The target is the TfoX N-terminal domain-containing protein from Burkholderiales.

Target sequence: MPARPLSDEALHLIAAVRDALGERLSAQVEVEERTLFGCHAFMVDGKLCLGVKGEELLVRLPPQQHDATAETPGVRELDPRGGMAGYFWLEPAAYATRAQWEHWIDTALAFNPLAKASPRRAKAATSRSKGTRS

Starting minibinder sequence: NQRMSPAEIFEEMRRLFELIVALGDEELMREFREMPEEEDIELKEVRIEILREEIEEIRRRRAQ

Predicted complex (target, then binder):
């Protein structure tokens, strides 16, 4: 059994993210859920979009907004050395209101089509002209 | 471009595994060994940062 049990807080947050994605994404958009050392990651069209670890929300946002986002209360960089622009952890205080929650979800989803595709998903989305998947 | 190269990712994952072994955390060693081999570069970088946090948390608990 590789994964440790998830806390109730993590399970509730995962369910909230799953519901938010289901409300916003068309049926043509693929969502895959994966585990990364206790982080429950949501892959949207083969690209990392959101994640959950404990009560913190991982978001992938436009790198151009990195400095402003990093100054937001309750937000910290995923890479404290500054090497991963656009990747953040959000504490509960940063997503406590409906307006805050929707802001983060909508911003991450708006960026997702622009984000660099994973090698596996990029081949499926752009190079699957060989007829294995569409 | 601030992203790690594949060679840098390989070296960092090797270094982190050595730290896990030195800590002797059985669950983290198992999670490291069982992680999927084929992942995109961005997932590997995210995984590295999450693993660094796990290691620091273990160190913090032991220093107390």
């Amino acid at each position: 059994m590789p994964a440790r049990p998830l806390s109730d807080e993590a399970l509730h947050l995962i369910a909230a993210v799953r519901d938010a994605l289901g409300e916003r994404l068309s049926a043509q958009v693929e969502v895959e859920e994966r585990t990364l050392f206790g982080c429950h990651a949501f892959m949207v069209d083969g690209k990392l979009c959101l994640g959950v670890k404990g009560e913190e929300l991982l978001v992938r946002l436009p790198p151009q907004q990195h400095d402003a986002t990093a100054e937001t209360p309750g937000v910290r960089e995923l890479d404290p050395r500054g090497g991963m622009a656009g990747y953040f952890w959000l504490e509960p205080a940063a997503y406590a209101t409906r307006a805050q929650w929707e802001h983060w979800i909508d911003t991450a989803l708006a960026f997702n089509p622009l984000a660099k595709a994973s090698p596996r998903r990029a081949k499926a989305a752009t190079s699957r002209s060989k007829g294995t998947r569409s | 471009n601030q992203r790690m190269s594949p060679a840098e990712i390989f070296e960092e994952m090797r270094r982190l595994f050595e730290l896990i072994v030195a800590l002797g955390d059985e669950e983290l060693m198992r999670e490291f060994r069982e992680m999927p081999e084929e992942e995109d570069i961005e997932l590997k970088e995210v995984r590295i940062e999450i693993l660094r946090e796990e290691i620091e948390e273990i160190r913090r608990r032991r220093a107390q």

All structures and binding changes described here are computed predictions, not measurements.

## Candidate 1

Predicted binding of the target after the binder edits E27→N + L43→Y + R47→Y + I50→E deteriorates sharply. In the starting design, helix 3 residues L43, R47 and I50 together cover target L36, F37, C39, M43, L48 and W89, while binder E27 rests against target R4. The candidate cannot be placed reliably. A charge at the largely hydrophobic site of binder I50 is a plausible cause, though no edit is isolated. The starting design remains the running best.

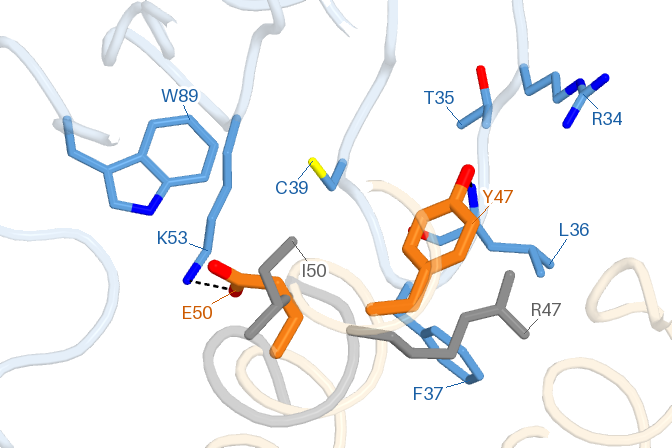
I50→E and R47→Y near target L36, F37 and W89, with old side chains gray, new ones orange and target residues blue. In every panel, a dashed line is a polar contact in that particular model; the description keeps to bonds found in a majority of the models.

## Candidate 2

With R47→P, predicted binding goes down steeply. Binder R47 lies within helix 3, against target L36 and F37, and no dependable complex emerges after the edit. Proline lacks the backbone NH needed for helical hydrogen bonding, so it probably distorts the main binding helix. The edit is dropped.

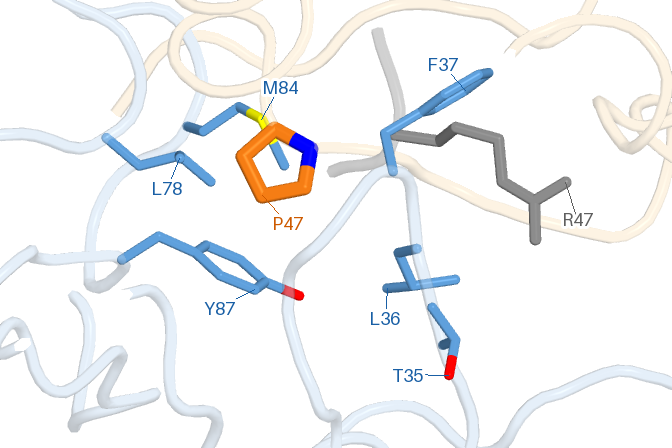
R47→P, overlaid on the earlier pose, near target L36 and F37.

## Candidate 3

The prediction for E31→K + E39→Y + I50→A + L51→M is much poorer binding. Binder E31, I50 and L51 all meet target F37, whereas binder E39 has no stable partner. The new binding mode is uncertain. Alanine may leave the space around position 50 underfilled, but the other edits could contribute. None is kept.

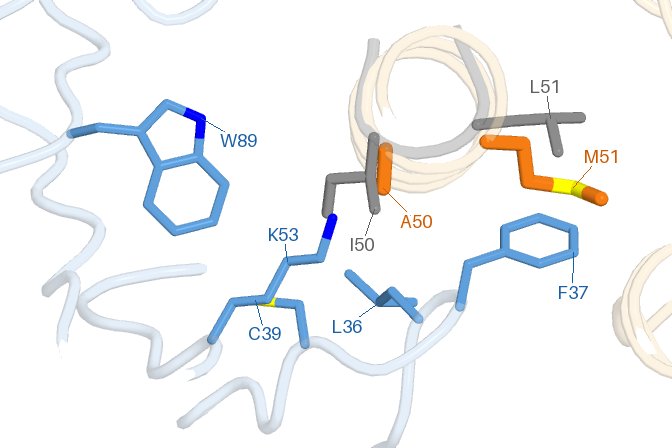
I50→A and L51→M, overlaid on the earlier pose, near target F37, C39 and W89.

## Candidate 4

After F32→I + M35→W + D40→L + V46→W, modelled binding deteriorates. The binder adopts a different pose, in which positions 32 and 35 leave target F37 and position 40 loses its hydrogen bond to target S118. Binder V46 fits against target L48, L78 and Y87, but W46 only grazes target R120. Tryptophan may be too large for the original site, although four edits change at once. The starting design stands.

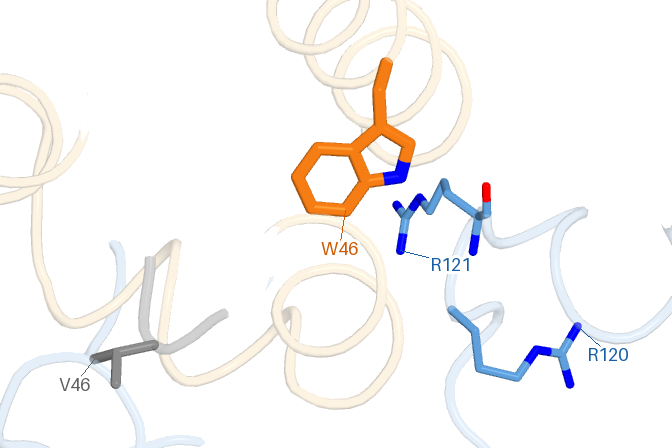
V46→W near target R120 and R121, with the old binder overlaid on the new pose.

## Candidate 5

With E49→F, predicted binding goes up substantially. Binder E49, on helix 3, touches target L78 and holds its negative charge close to target D79. Phenylalanine keeps both neighbors and also reaches target P80 and M84. The gain probably combines relief of charge repulsion with broader nonpolar packing. Elsewhere, binder R3 gains contact with target M84, and binder I50 loses contact with target K53. This candidate becomes the running best.

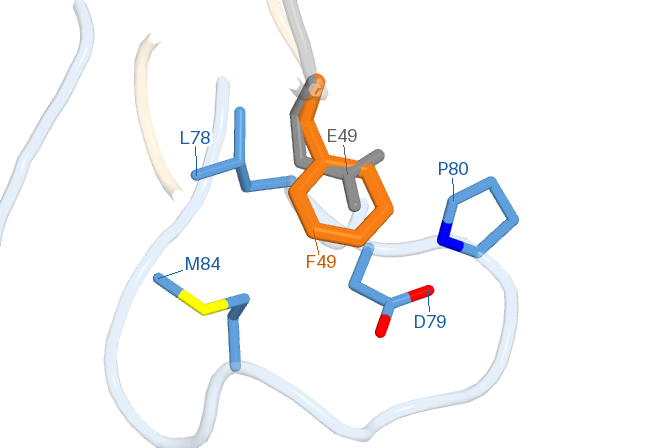
E49→F beside target L78, D79, P80 and M84.

## Candidate 6

E27→Q + L43→R + F49→Y + E54→R gives much poorer predicted binding. Binder position 43 leaves target L36 and L48 and brings a positive charge near target R34. Binder position 54 gives up its salt bridge to target K53 and approaches another like charge, target R4. New hydrogen bonds, including one from binder Y49 to target D79, do not compensate. The arginines seem ill suited to these basic surroundings, though neither is tested alone. The edits are discarded.

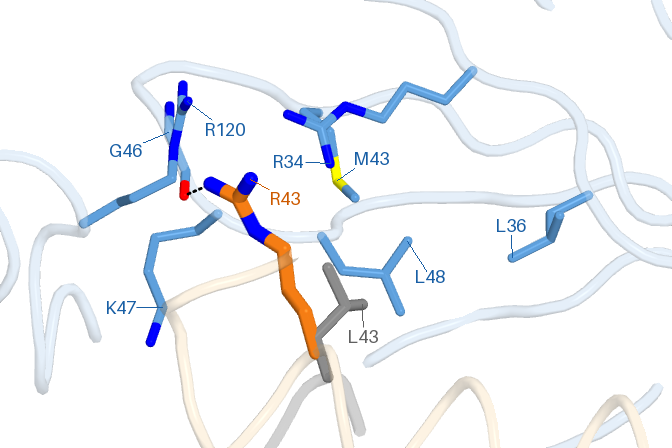
L43→R among target R34, L36, M43, G46 and L48.

## Candidate 7

Computed binding after N1→H + E27→Q + L43→F + E53→R improves. Binder F43 retains target L36 and L48 and extends to target A41 and M43, apparently filling this hydrophobic patch more fully. At binder position 53 the charge relationships reverse: arginine forms a salt bridge with target E56 but sits near the like charge of target R76, the glutamate's former partner. Binder H1 hydrogen bonds to the backbone of target R81, and binder Q27 stays against target R4. No single edit can be credited, and all four join F49 in the running best.

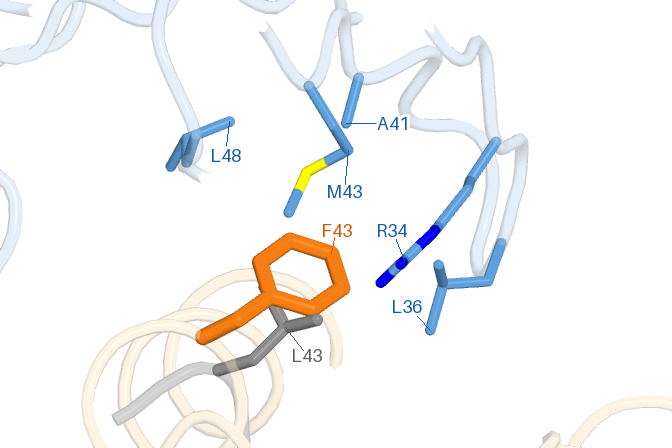
L43→F beside target L36, A41, M43 and L48.

## Candidate 8

With Q2→L + L28→H + E42→Y + L51→S, expected binding falls sharply. Binder E42 normally forms a salt bridge with target R60 and a hydrogen bond with target Y87. Binder L28 and L51 lie against target F37, while binder Q2 is peripheral. The candidate has no trustworthy placement, perhaps because it both removes a charge pair and puts polar groups beside an aromatic ring. The running best is unchanged.

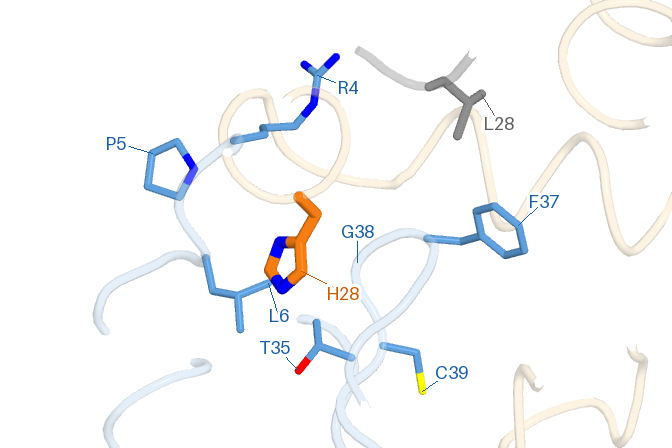
L28→H, overlaid on the earlier pose, near target R4 and F37.

## Candidate 9

I50→L leaves predicted binding essentially unaffected. Leucine meets the same target residues as isoleucine, namely F37, C39 and W89, with some contacts shifting elsewhere. This helix 3 site appears to accept either branching pattern when size and hydrophobicity are preserved. The running best keeps I50.

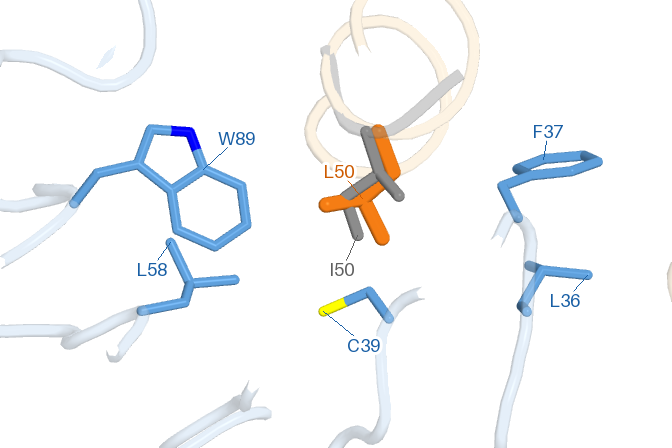
I50→L beside target F37, C39 and W89.

## Candidate 10

Predicted binding after E54→V deteriorates. Valine preserves this helix 3 position's contact with target F37 but cannot form the salt bridge to target K53, which suggests that the charge pair matters. Binder E31 also shifts toward target R4, losing its hydrogen bond to the target F37 backbone, and this may contribute. Binder E54 is retained.

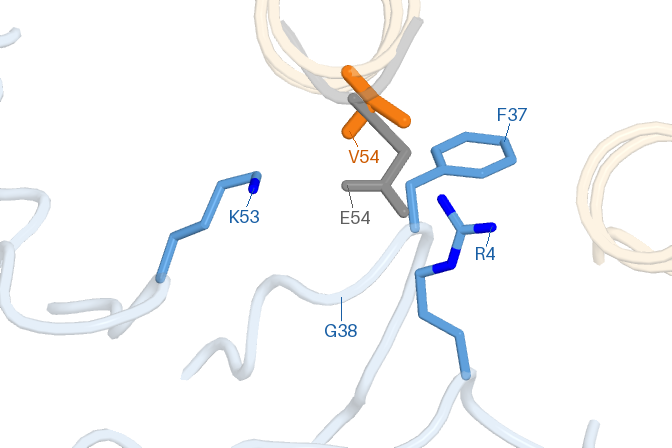
E54→V near target F37 and K53.

## Candidate 11

With E26→P, modelled binding stays about level. Neither residue makes lasting contact with the target. Binder position 26 begins helix 2, where proline is generally easier to accommodate than in mid-helix. The hydrogen bond from the binder I41 backbone to target S118 disappears without evident cost. The edit is not carried forward.

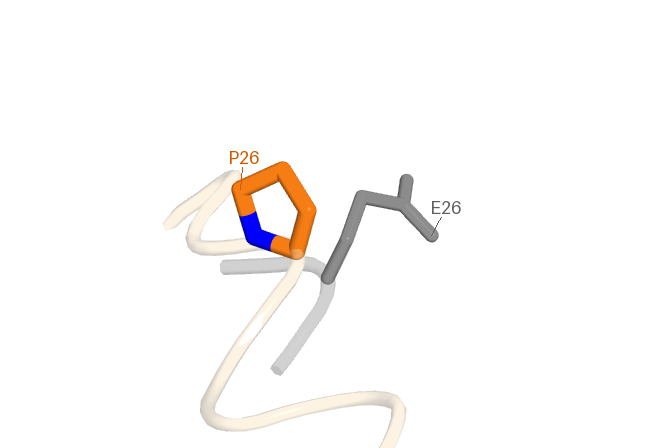
E26→P, with no target residue close enough to be drawn.

## Candidate 12

The predicted result of R3→Y + E38→W + I41→S + L51→M is poorer binding. Binder Y3 adds a hydrogen bond to the backbone of target A85, and binder S41 and M51 keep their predecessors' contacts. However, binder loop residue W38 merely rests against target R34, where glutamate forms a salt bridge. Binder F43 and I50 also lose target M43 and F37, respectively. These losses may outweigh the gains, and the set is dropped.

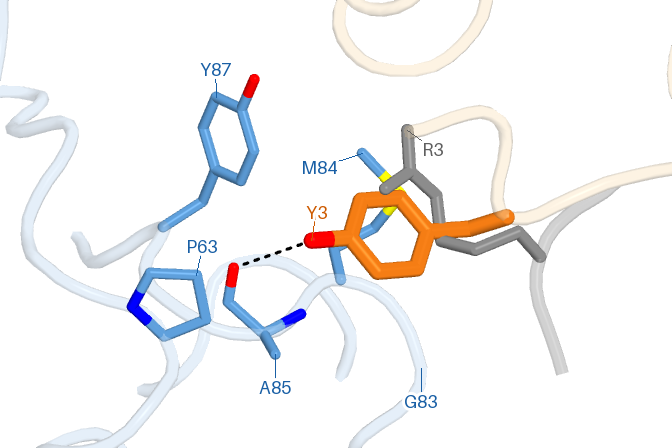
R3→Y near target G83, M84 and A85.

## Candidate 13

After R3→T + V46→P + R53→Q + E54→F, computed binding deteriorates severely. No reliable complex is obtained. The edits remove the charges that pair with target E56 and K53, alter a loop residue touching target M84, and put proline into helix 3 where it meets target L48, L78 and Y87. Helix distortion and lost salt bridges are both credible explanations. None of the edits is adopted.

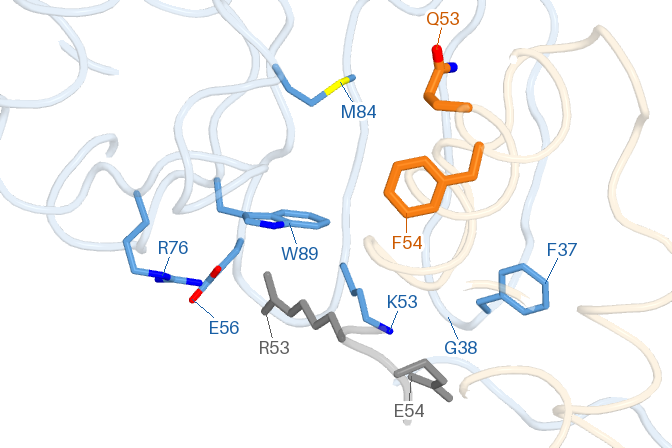
R53→Q and E54→F, overlaid on the earlier pose, near target K53, E56 and W89.

## Candidate 14

With D25→Q + Q27→D + V46→I + R47→N, predicted binding goes down. Binder position 25 loses its salt bridge to target R4, which binder D27 only brushes. On helix 3, I46 keeps target L48 and Y87 but loses target L78, and N47 meets target F37 instead of L36. Binder F43 also parts from target L36 and L48. Looser central packing and the missing charge pair may both contribute. The running best stands.

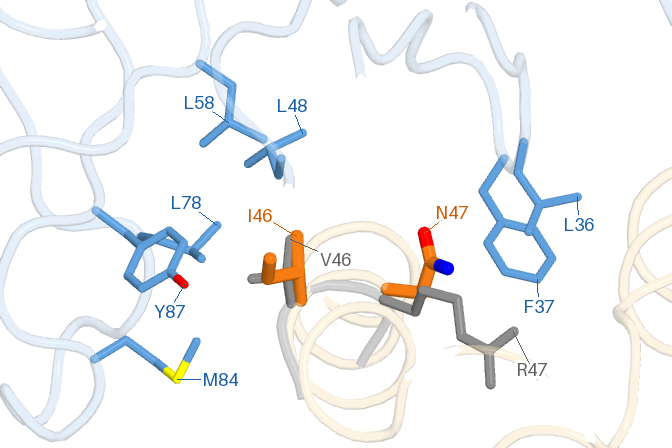
V46→I and R47→N near target L36, F37, L48, L78 and Y87.

## Candidate 15

For Q27→E + E31→M + E39→L + D40→E, the prediction is far poorer binding. In the running best, binder E31 lies against target L36 and F37 and hydrogen bonds to the latter's backbone. Binder Q27 touches target R4, and binder E39 and D40 make only glancing contacts. Methionine's side chain is a poor substitute for that hydrogen bond, but without a dependable pose the cause remains unresolved. The edits are set aside.

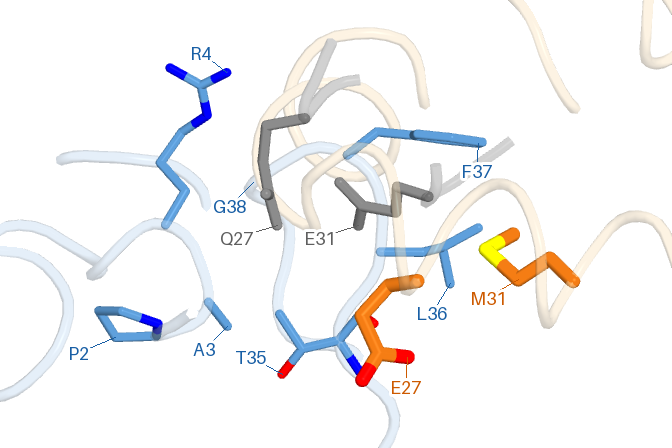
E31→M and Q27→E, overlaid on the earlier pose, near target R4, L36 and F37.

## Candidate 16

Modelled binding after F32→L remains comparable. Leucine still reaches target F37 from helix 2, so an aromatic ring seems unnecessary for this contact. The running best keeps F32.

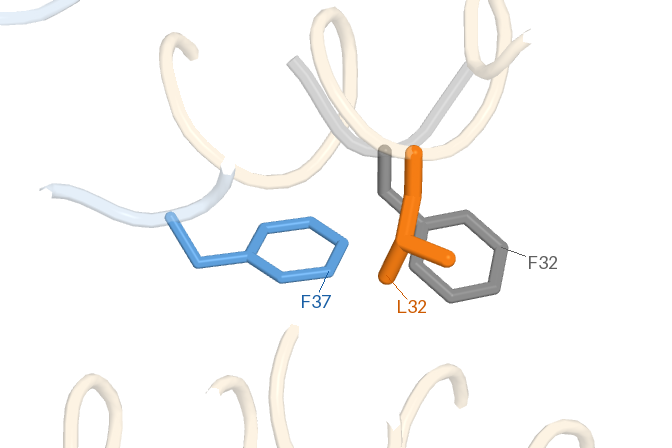
F32→L beside target F37.

## Candidate 17

With I50→Q, predicted binding drops steeply. Binder I50 sits against target F37, C39 and W89, and the glutamine variant cannot be positioned with confidence. Since leucine is tolerated, this single edit points to a need for nonpolar bulk, consistent with the earlier combinations containing glutamate or alanine here. The edit is rejected.

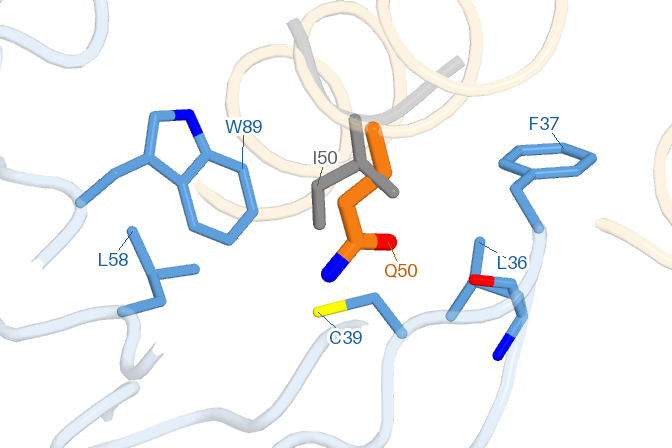
I50→Q, overlaid on the earlier pose, near target F37, C39 and W89.

## Candidate 18

E39→D leaves expected binding about the same. Binder loop residue E39 skims target S118 and R121, whereas the shorter aspartate touches target P119. The charge is conserved, and this peripheral exchange appears to matter little. The edit is not kept.

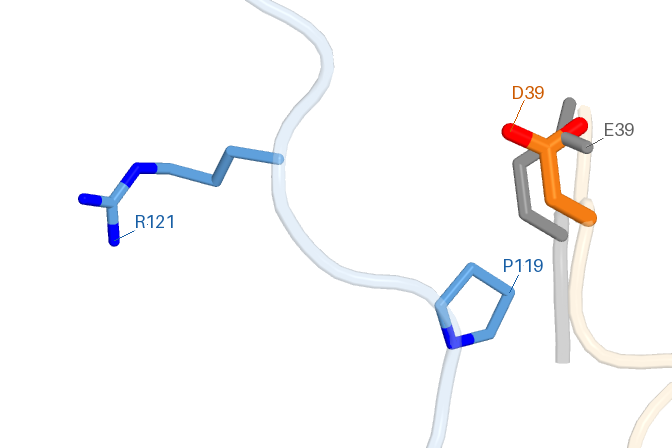
E39→D near target P119 and R121.

## Final design and target preferences

The overall best is candidate 7, which carries N1→H + E27→Q + L43→F + E49→F + E53→R. Its interface is confidently modelled, and it is predicted to bind far better than the starting design.

Final sequence: HQRMSPAEIFEEMRRLFELIVALGDEQLMREFREMPEEEDIEFKEVRIFILRREIEEIRRRRAQ

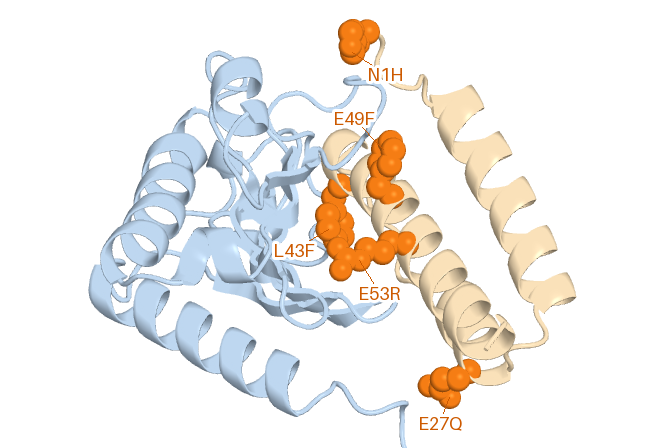
The final complex, with the target pale blue, the binder pale orange and side chains that differ from the start as orange spheres.

The predictions favor a hydrophobic face on binder helix 3. Phenylalanine at position 49, against target L78, D79 and M84, is the only improvement traced to a single edit. Binder position 50 suits isoleucine or leucine against target F37, C39 and W89. Phenylalanine at binder position 43 and compact valine at 46 complete the face, though their support comes from combined edits. Binder L28, F32, M35 and L51 surround target F37 with nonpolar side chains, and leucine serves about as well at 32.

Around this core, the predictions favor acidic binder residues facing the target's basic ones. Binder E54 with target K53 is the best-supported pair. Binder D25, E38 and E42 likewise pair with target R4, R34 and R60, respectively, but are never edited alone.

The clearest changes to avoid are proline within helix 3, a polar residue at binder position 50, an acid beside target D79 and loss of the acid at binder position 54. With less certainty, the predictions also disfavor arginine at binder positions 43 and 54 and a bulky side chain at 46.